Minibinder design against a bacterial rubrerythrin diiron-binding domain-containing protein

Target sequence: MDIYEFAMQMEKDGENYYRDLAQKVDNKGLKNILSFLADAEVKHHDILKKMKDNEKTQLSETKILSDVKNVFEKMKEENDTSGADTSQIELYKDALEIEKKNHEFFLEKAEEVEDQAQKEILLKLADEEESHCTILENIINFVSQPDSWLEDAEWYHLEGN

Starting binder sequence: MSEEERRRREIALFRVRRLAKNVLFFAEFKVDELIEKGGSLEEIERVLREASEEIERIVEAAQ

The two are predicted to dock like this:
Amino acid sequence: MDIYEFAMQMEKDGENYYRDLAQKVDNKGLKNILSFLADAEVKHHDILKKMKDNEKTQLSETKILSDVKNVFEKMKEENDTSGADTSQIELYKDALEIEKKNHEFFLEKAEEVEDQAQKEILLKLADEEESHCTILENIINFVSQPDSWLEDAEWYHLEGN
Amino acid sequence: MSEEERRRREIALFRVRRLAKNVLFFAEFKVDELIEKGGSLEEIERVLREASEEIERIVEAAQ
């Protein structure tokens, strides 16, 4: 399996995972964030397919961190802590570990490819996987201490504060 | 089995399925990569052993 076929499957599995998680949570804000993550994985899959087919492509600037920040701000305004329970923590920690593996994979393959355009796209994909890690860390913090987390507004790592 | 116990079991099985699949997915890729690069059988055995140990930990954690 070449690296682009492997990475395309990796992103497809990620999309399915986030959509399955979104069905399991009762909080509308978390459902939206998980759907944003799933949609980002679809974008990554499509970019990787174009790279595999040697089509010129670029990864457009993403706004996922600011979109997620807006969701948390709305949850604070509505005092919405529904559906936060400790059984969800392990699901989000699992997702975080998978995103870390994906991040490391993209960094490793970016070092191995010689084509500068492909290297730049792989590095941007690694950056976006790191942003997904940041989002998941914020979700874990929310689920762990929902009232305190929303009151403290500690989502400041999401896109320029 | 109570509804809460059924839900807890469903989450545990979901986690085991997803985590074990992910471990095996990366292990298979790593083995293929080692074969292409002329890696030793000892290196391949280590990859497979580490994957097996991780799967055991995943299953134990779900109990």

Every structure and outcome described here was computed, and none was measured in a binding experiment.

1. The starting binder, as the initial working design, received p.Lys21His/p.Glu33Tyr. Its Lys21 had formed a salt bridge with target Asp13, and its Glu33 another with target Lys109. Predicted affinity was far lower for the variant, which was dropped. No reliable binding pose emerged. Removing both charge pairs may have been responsible, but the two mutations could not be separated.

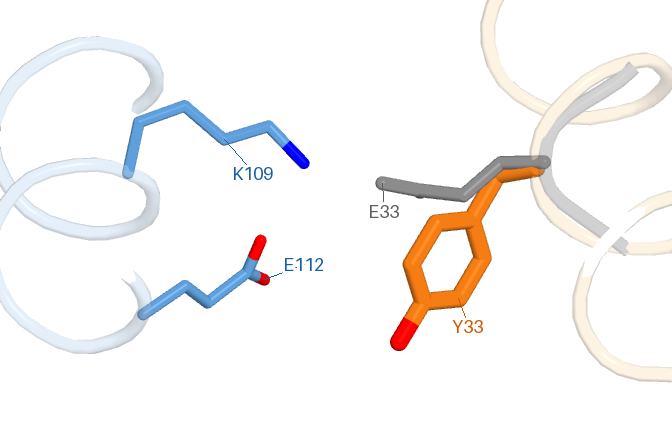
Mutation p.Glu33Tyr laid onto the earlier pose near target Lys109 and Glu112, with the old side chain gray, the new one orange and target residues blue. In every panel, a dashed line is a polar contact in that particular model; a bond that most other predictions lack is treated as absent in the text.

2. In p.Arg18Val/p.Phe25Thr, binder Arg18 had rested on target Tyr17, and binder Phe25 on target Phe6, Gln9 and Met10. The predicted effect on binding was a large reduction. The complex could not be modelled with confidence. Both replacements were short and beta-branched, which plausibly cost both reach and helix stability.

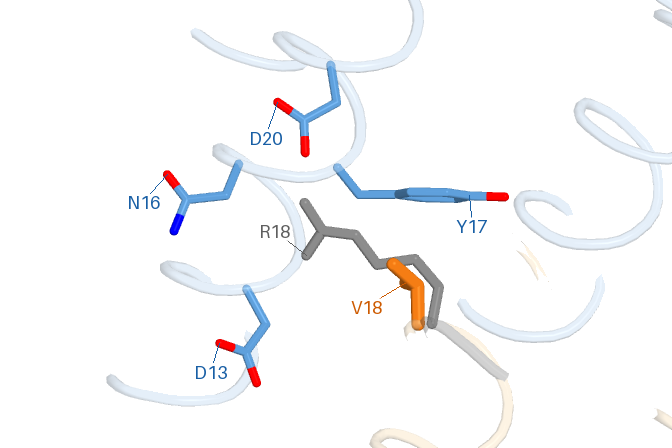
Mutation p.Arg18Val laid onto the earlier pose, with target Asp13, Asn16, Tyr17 and Asp20.

3. Mutation p.Val23Leu altered a binder residue that only grazed target Lys101. With it applied, binding was expected to strengthen, and the variant became the working design. Leucine made equally little contact, so the interface offered no explanation for the gain.

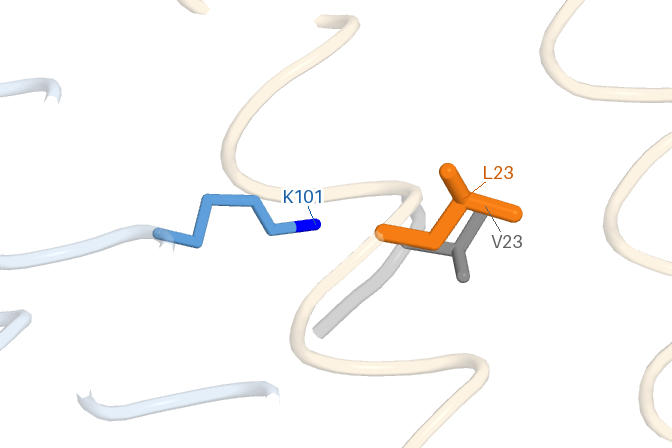
Mutation p.Val23Leu beside target Lys101.

4. In p.Phe26Trp/p.Glu56Arg, binder Phe26 had sat against target Phe6, Met10, Lys101 and Phe105, while Glu56, on the binder's second helix, had no lasting target contact. The pair appeared unfavorable to predicted binding and was not kept. Trp26 retained all but Met10, Arg56 stayed clear of the target, and binder Asn22 lost its hydrogen bond to target Lys101. The larger ring may have fitted poorly among these neighbors.

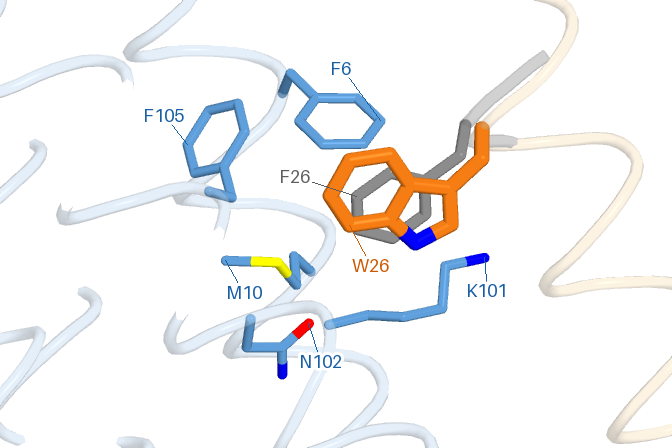
Mutation p.Phe26Trp with target Phe6, Met10, Lys101, Asn102 and Phe105.

5. Variant p.Arg15Leu/p.Phe25Met replaced binder Arg15, which had lain against target Glu90 and Leu91 and formed salt bridges with Glu90 and Asp94, and binder Phe25, which had covered target Phe6, Gln9 and Met10. Its predicted affinity was far below the working design's. Both new residues touched the same partners, but the salt bridges were gone. A nonpolar leucine against two carboxylates was the likelier problem, though it was not tested alone.

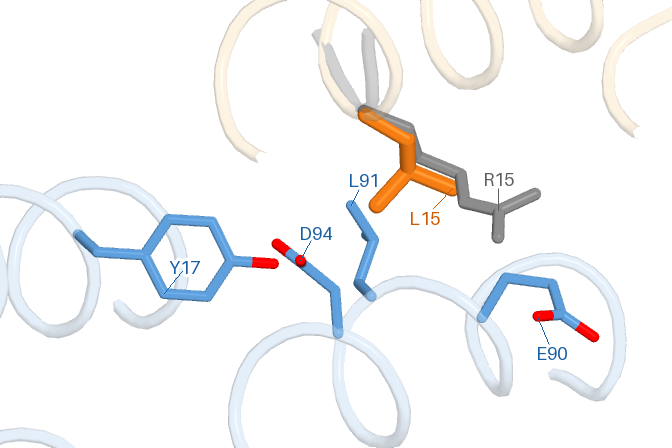
Mutation p.Arg15Leu with target Tyr17, Glu90, Leu91 and Asp94.

6. Mutation p.Phe26Trp was next made alone, at the binder ring contacting target Phe6, Met10, Lys101 and Phe105. Judged against the working design, the computed effect on binding was a large reduction. Tryptophan touched all four, but the hydrogen bond from binder Asn22 to target Lys101 again disappeared. The extra bulk perhaps strained this particular arrangement of side chains.

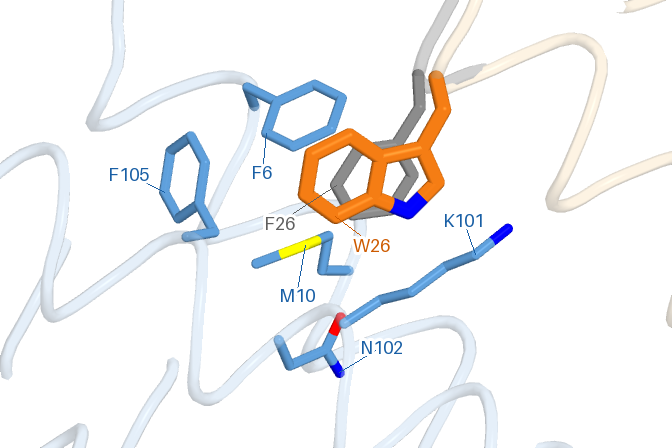
Mutation p.Phe26Trp among target Phe6, Met10, Lys101, Asn102 and Phe105.

7. Variant p.Ala12Gly/p.Phe26Trp combined the same ring enlargement with a change at binder Ala12, which had no persistent target contact. Binding was predicted to weaken greatly, and no dependable pose was found. Glycine tends to loosen helices, but Trp26 alone had already been costly, so glycine's share was unknown.

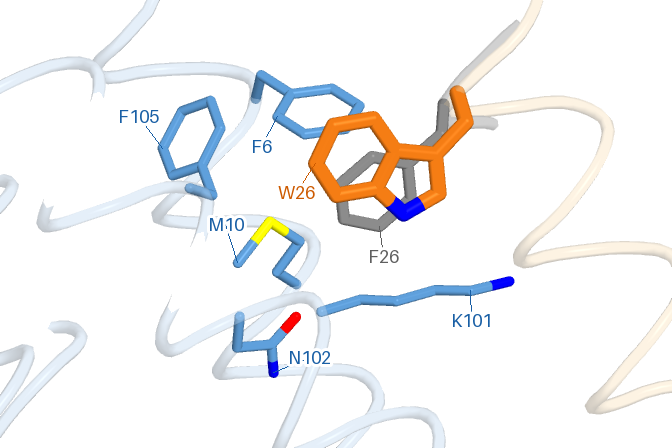
Mutation p.Phe26Trp near target Phe6, Met10, Lys101, Asn102 and Phe105.

8. In p.Arg18Gln/p.Phe26Leu, binder Arg18 had leaned on target Tyr17 and hydrogen-bonded to the backbone of target Asp13, while binder Phe26 had lain between target Phe6, Met10, Lys101 and Phe105. The pair seemed highly unfavorable to predicted binding. The binder's placement became uncertain. Leucine may have been too small for that partly aromatic site, although the glutamine could also have contributed.

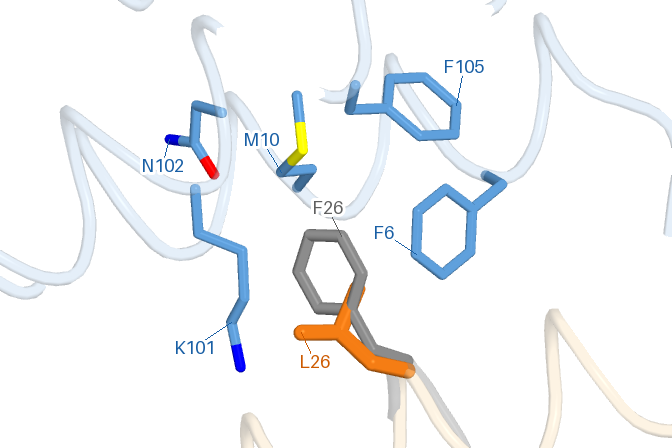
Mutation p.Phe26Leu laid onto the earlier pose, with target Phe6, Met10, Lys101 and Phe105.

9. Variant p.Ile11Pro/p.Phe26Leu repeated that leucine substitution and replaced binder Ile11, which had touched target Leu91. Predicted affinity was far lower than for the working design, again without a trustworthy pose. Proline lacks the backbone NH that a helix uses for hydrogen bonding, so it may have distorted the binding helix on top of any packing lost at position 26.

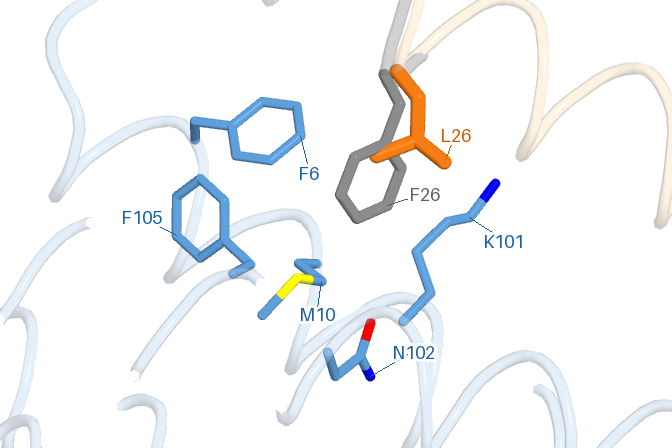
Mutation p.Phe26Leu laid onto the earlier pose, near target Phe6, Met10, Asn102 and Phe105.

10. Variant p.Arg18Tyr/p.Glu33Ile changed binder Arg18, with its contacts to target Asp13 and Tyr17, and binder Glu33, which had paired with target Lys109 near the like-charged Glu112. The modelled effect on binding was a large reduction. No convincing complex resulted, so new contacts could not be read. Losing the Lys109 salt bridge, shared with the first variant, was one possible cause.

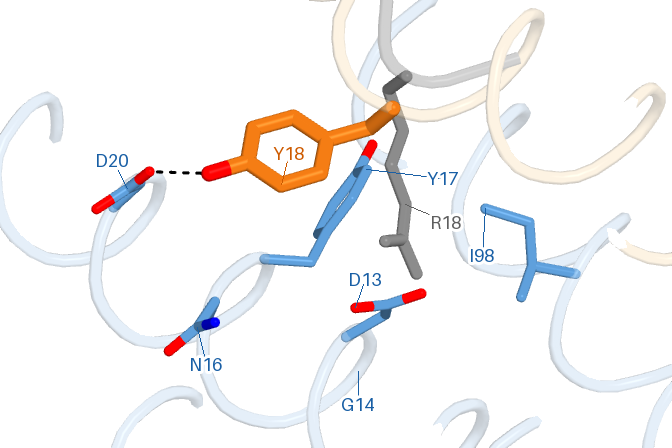
Mutation p.Arg18Tyr with target Asp13, Tyr17, Asp20 and Ile98.

11. Variant p.Phe25Leu/p.Phe26Trp changed two adjacent binder rings, the first against target Phe6, Gln9 and Met10, the second against target Phe6, Met10, Lys101 and Phe105. Binding was expected to strengthen, and this became the working design. Both positions kept their partners, and Leu25 added target Met1. Binder Glu28 also reached Met1, binder Asp32 hydrogen-bonded to its backbone, and binder Lys21 packed against target Asp13. The Asn22 hydrogen bond vanished here too, so its loss alone could not explain the earlier tryptophan results. The smaller Leu25 may have let the helix settle and accommodate Trp26.

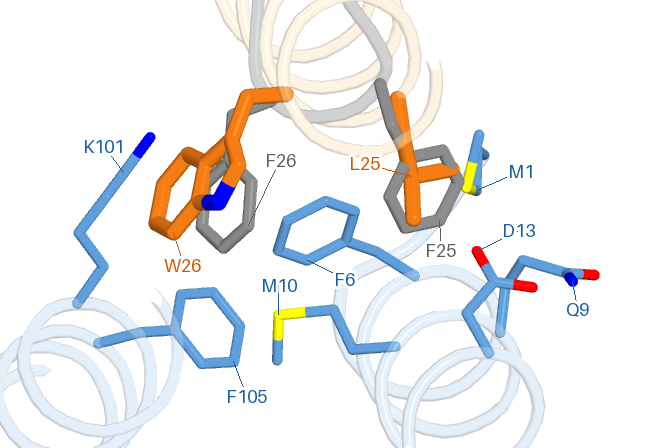
Mutations p.Phe25Leu/p.Phe26Trp with target Met1, Phe6, Gln9, Met10, Lys101 and Phe105.

12. Variant p.Leu23Thr/p.Glu60Arg changed two binder residues, one on each helix, that made no regular contact with the target. The pair appeared favorable to predicted binding and was carried forward. Neither new residue engaged the target, binder Lys21 lost its packing and salt bridge with target Asp13, and binder Trp26 lost target Met10. These contacts did not account for the improvement.

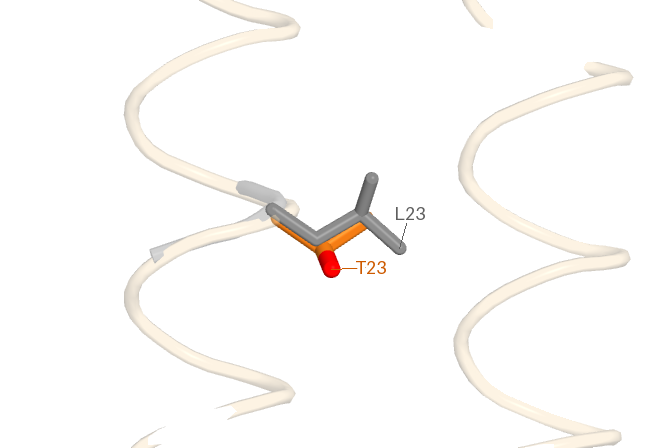
Mutation p.Leu23Thr, with no target residue close enough to be drawn.

13. In p.Phe29Ala/p.Glu33Val, binder Phe29 had spanned target Ile3, Phe6, Phe105 and Lys109, and binder Glu33 had formed a salt bridge with that lysine. Predicted affinity was lower than the working design's. Ala29 reached only Phe6, Val33 had no stable partner, and binder Phe14 lost target Leu21. Binder Lys21 regained target Asp13, apparently too little to offset the missing ring and charge pair.

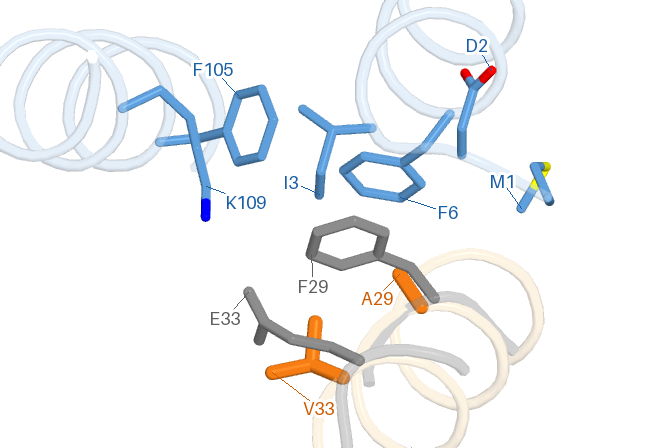
Mutations p.Phe29Ala/p.Glu33Val with target Ile3, Phe6, Phe105 and Lys109.

14. In p.Arg7Ser/p.Leu19Pro, binder Arg7 had formed a salt bridge with Asp85 in a target loop, and binder Leu19 had rested on target Asp94. The predicted effect on binding was a reduction. Ser7 lost the contact, while Pro19 still touched Asp94. The missing salt bridge, a proline in mid-helix, or both could have been the cause.

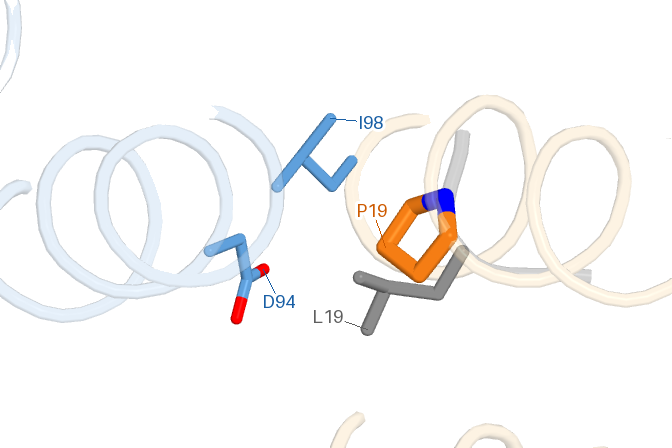
Mutation p.Leu19Pro with target Asp94 and Ile98.

15. Mutation p.Arg18Glu reversed the charge of a binder residue lying against target Asp13, Tyr17 and Ile98. Binding was expected to remain about the same, and the working design was retained. Glu18 kept only Tyr17 and came near the like-charged target Asp20, but binder Ile11 gained target Ser87 and binder Asn22 recovered its hydrogen bond to target Lys101. These changes may have cancelled out. Arginine was evidently dispensable here, hinting that the partner mutations mattered in earlier pairs involving position 18.

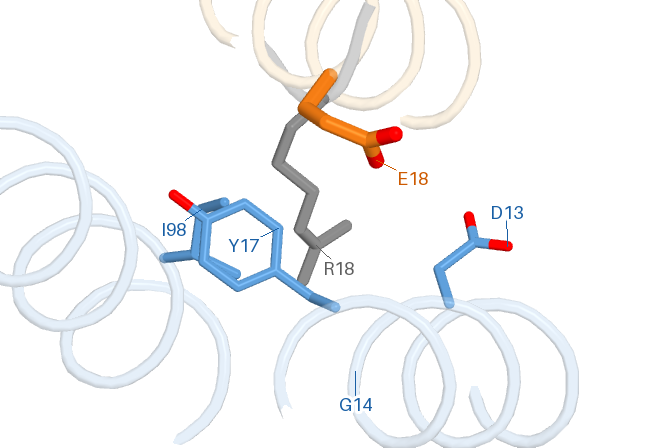
Mutation p.Arg18Glu with target Asp13, Gly14, Tyr17 and Ile98.

16. In p.Leu25Ile/p.Phe29Trp, binder Leu25 had touched target Met1, Phe6, Gln9 and Met10, and binder Phe29 target Ile3, Phe6, Phe105 and Lys109. The pair seemed strongly unfavorable to predicted binding and was dropped. Ile25 lost both methionines, while Trp29 kept its partners and added target Asp2. Binder Lys21 regained target Asp13, and binder Trp26 regained target Met10. Isoleucine's branching or a second bulky tryptophan may have spoiled the fit despite these additions.

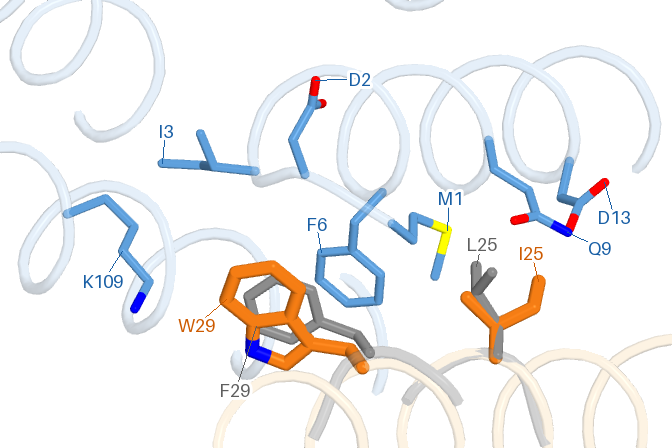
Mutations p.Leu25Ile/p.Phe29Trp with target Met1, Asp2, Ile3, Phe6, Gln9 and Lys109.

The best design was variant 12, which differed from the start by p.Val23Thr/p.Phe25Leu/p.Phe26Trp/p.Glu60Arg. Its predicted binding was far better than the starting binder's, with a confidently modelled interface.

Final binder sequence: MSEEERRRREIALFRVRRLAKNTLLWAEFKVDELIEKGGSLEEIERVLREASEEIERIVRAAQ

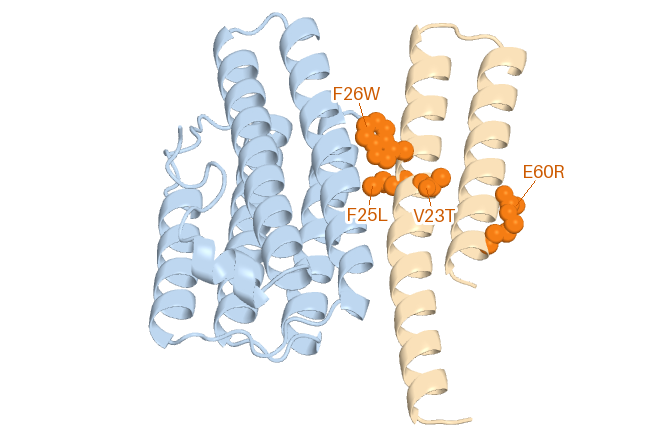
The final complex, with the target pale blue, the binder pale orange and side chains that differ from the start as orange spheres.

The predictions favored one binder helix carrying a nonpolar cluster at positions 25, 26 and 29 around target Phe6. Leucine at 25 reached target Met1 and Met10, while aromatic rings at 26 and 29 met target Phe105 and two lysines. Trp26 was favored only alongside Leu25. Further along the interface, binder Phe14 covered target Tyr17, Leu21 and Leu91, though it was never mutated.

The favored designs also kept complementary charges: binder Arg15 against target Glu90 and Asp94, Arg7 against target Asp85, and Glu33 against target Lys109. Position 18 tolerated either charge, and the Lys21 salt bridge and Asn22 hydrogen bond proved optional. Gains involving positions 23 and 60 remained unexplained.

The predictions argued against proline in the binding helix, beta-branched residues at 25, leucine at 26, alanine or tryptophan at 29, and uncharged replacements at 7, 15 or 33. All of these came from paired mutations, so each warning remained provisional.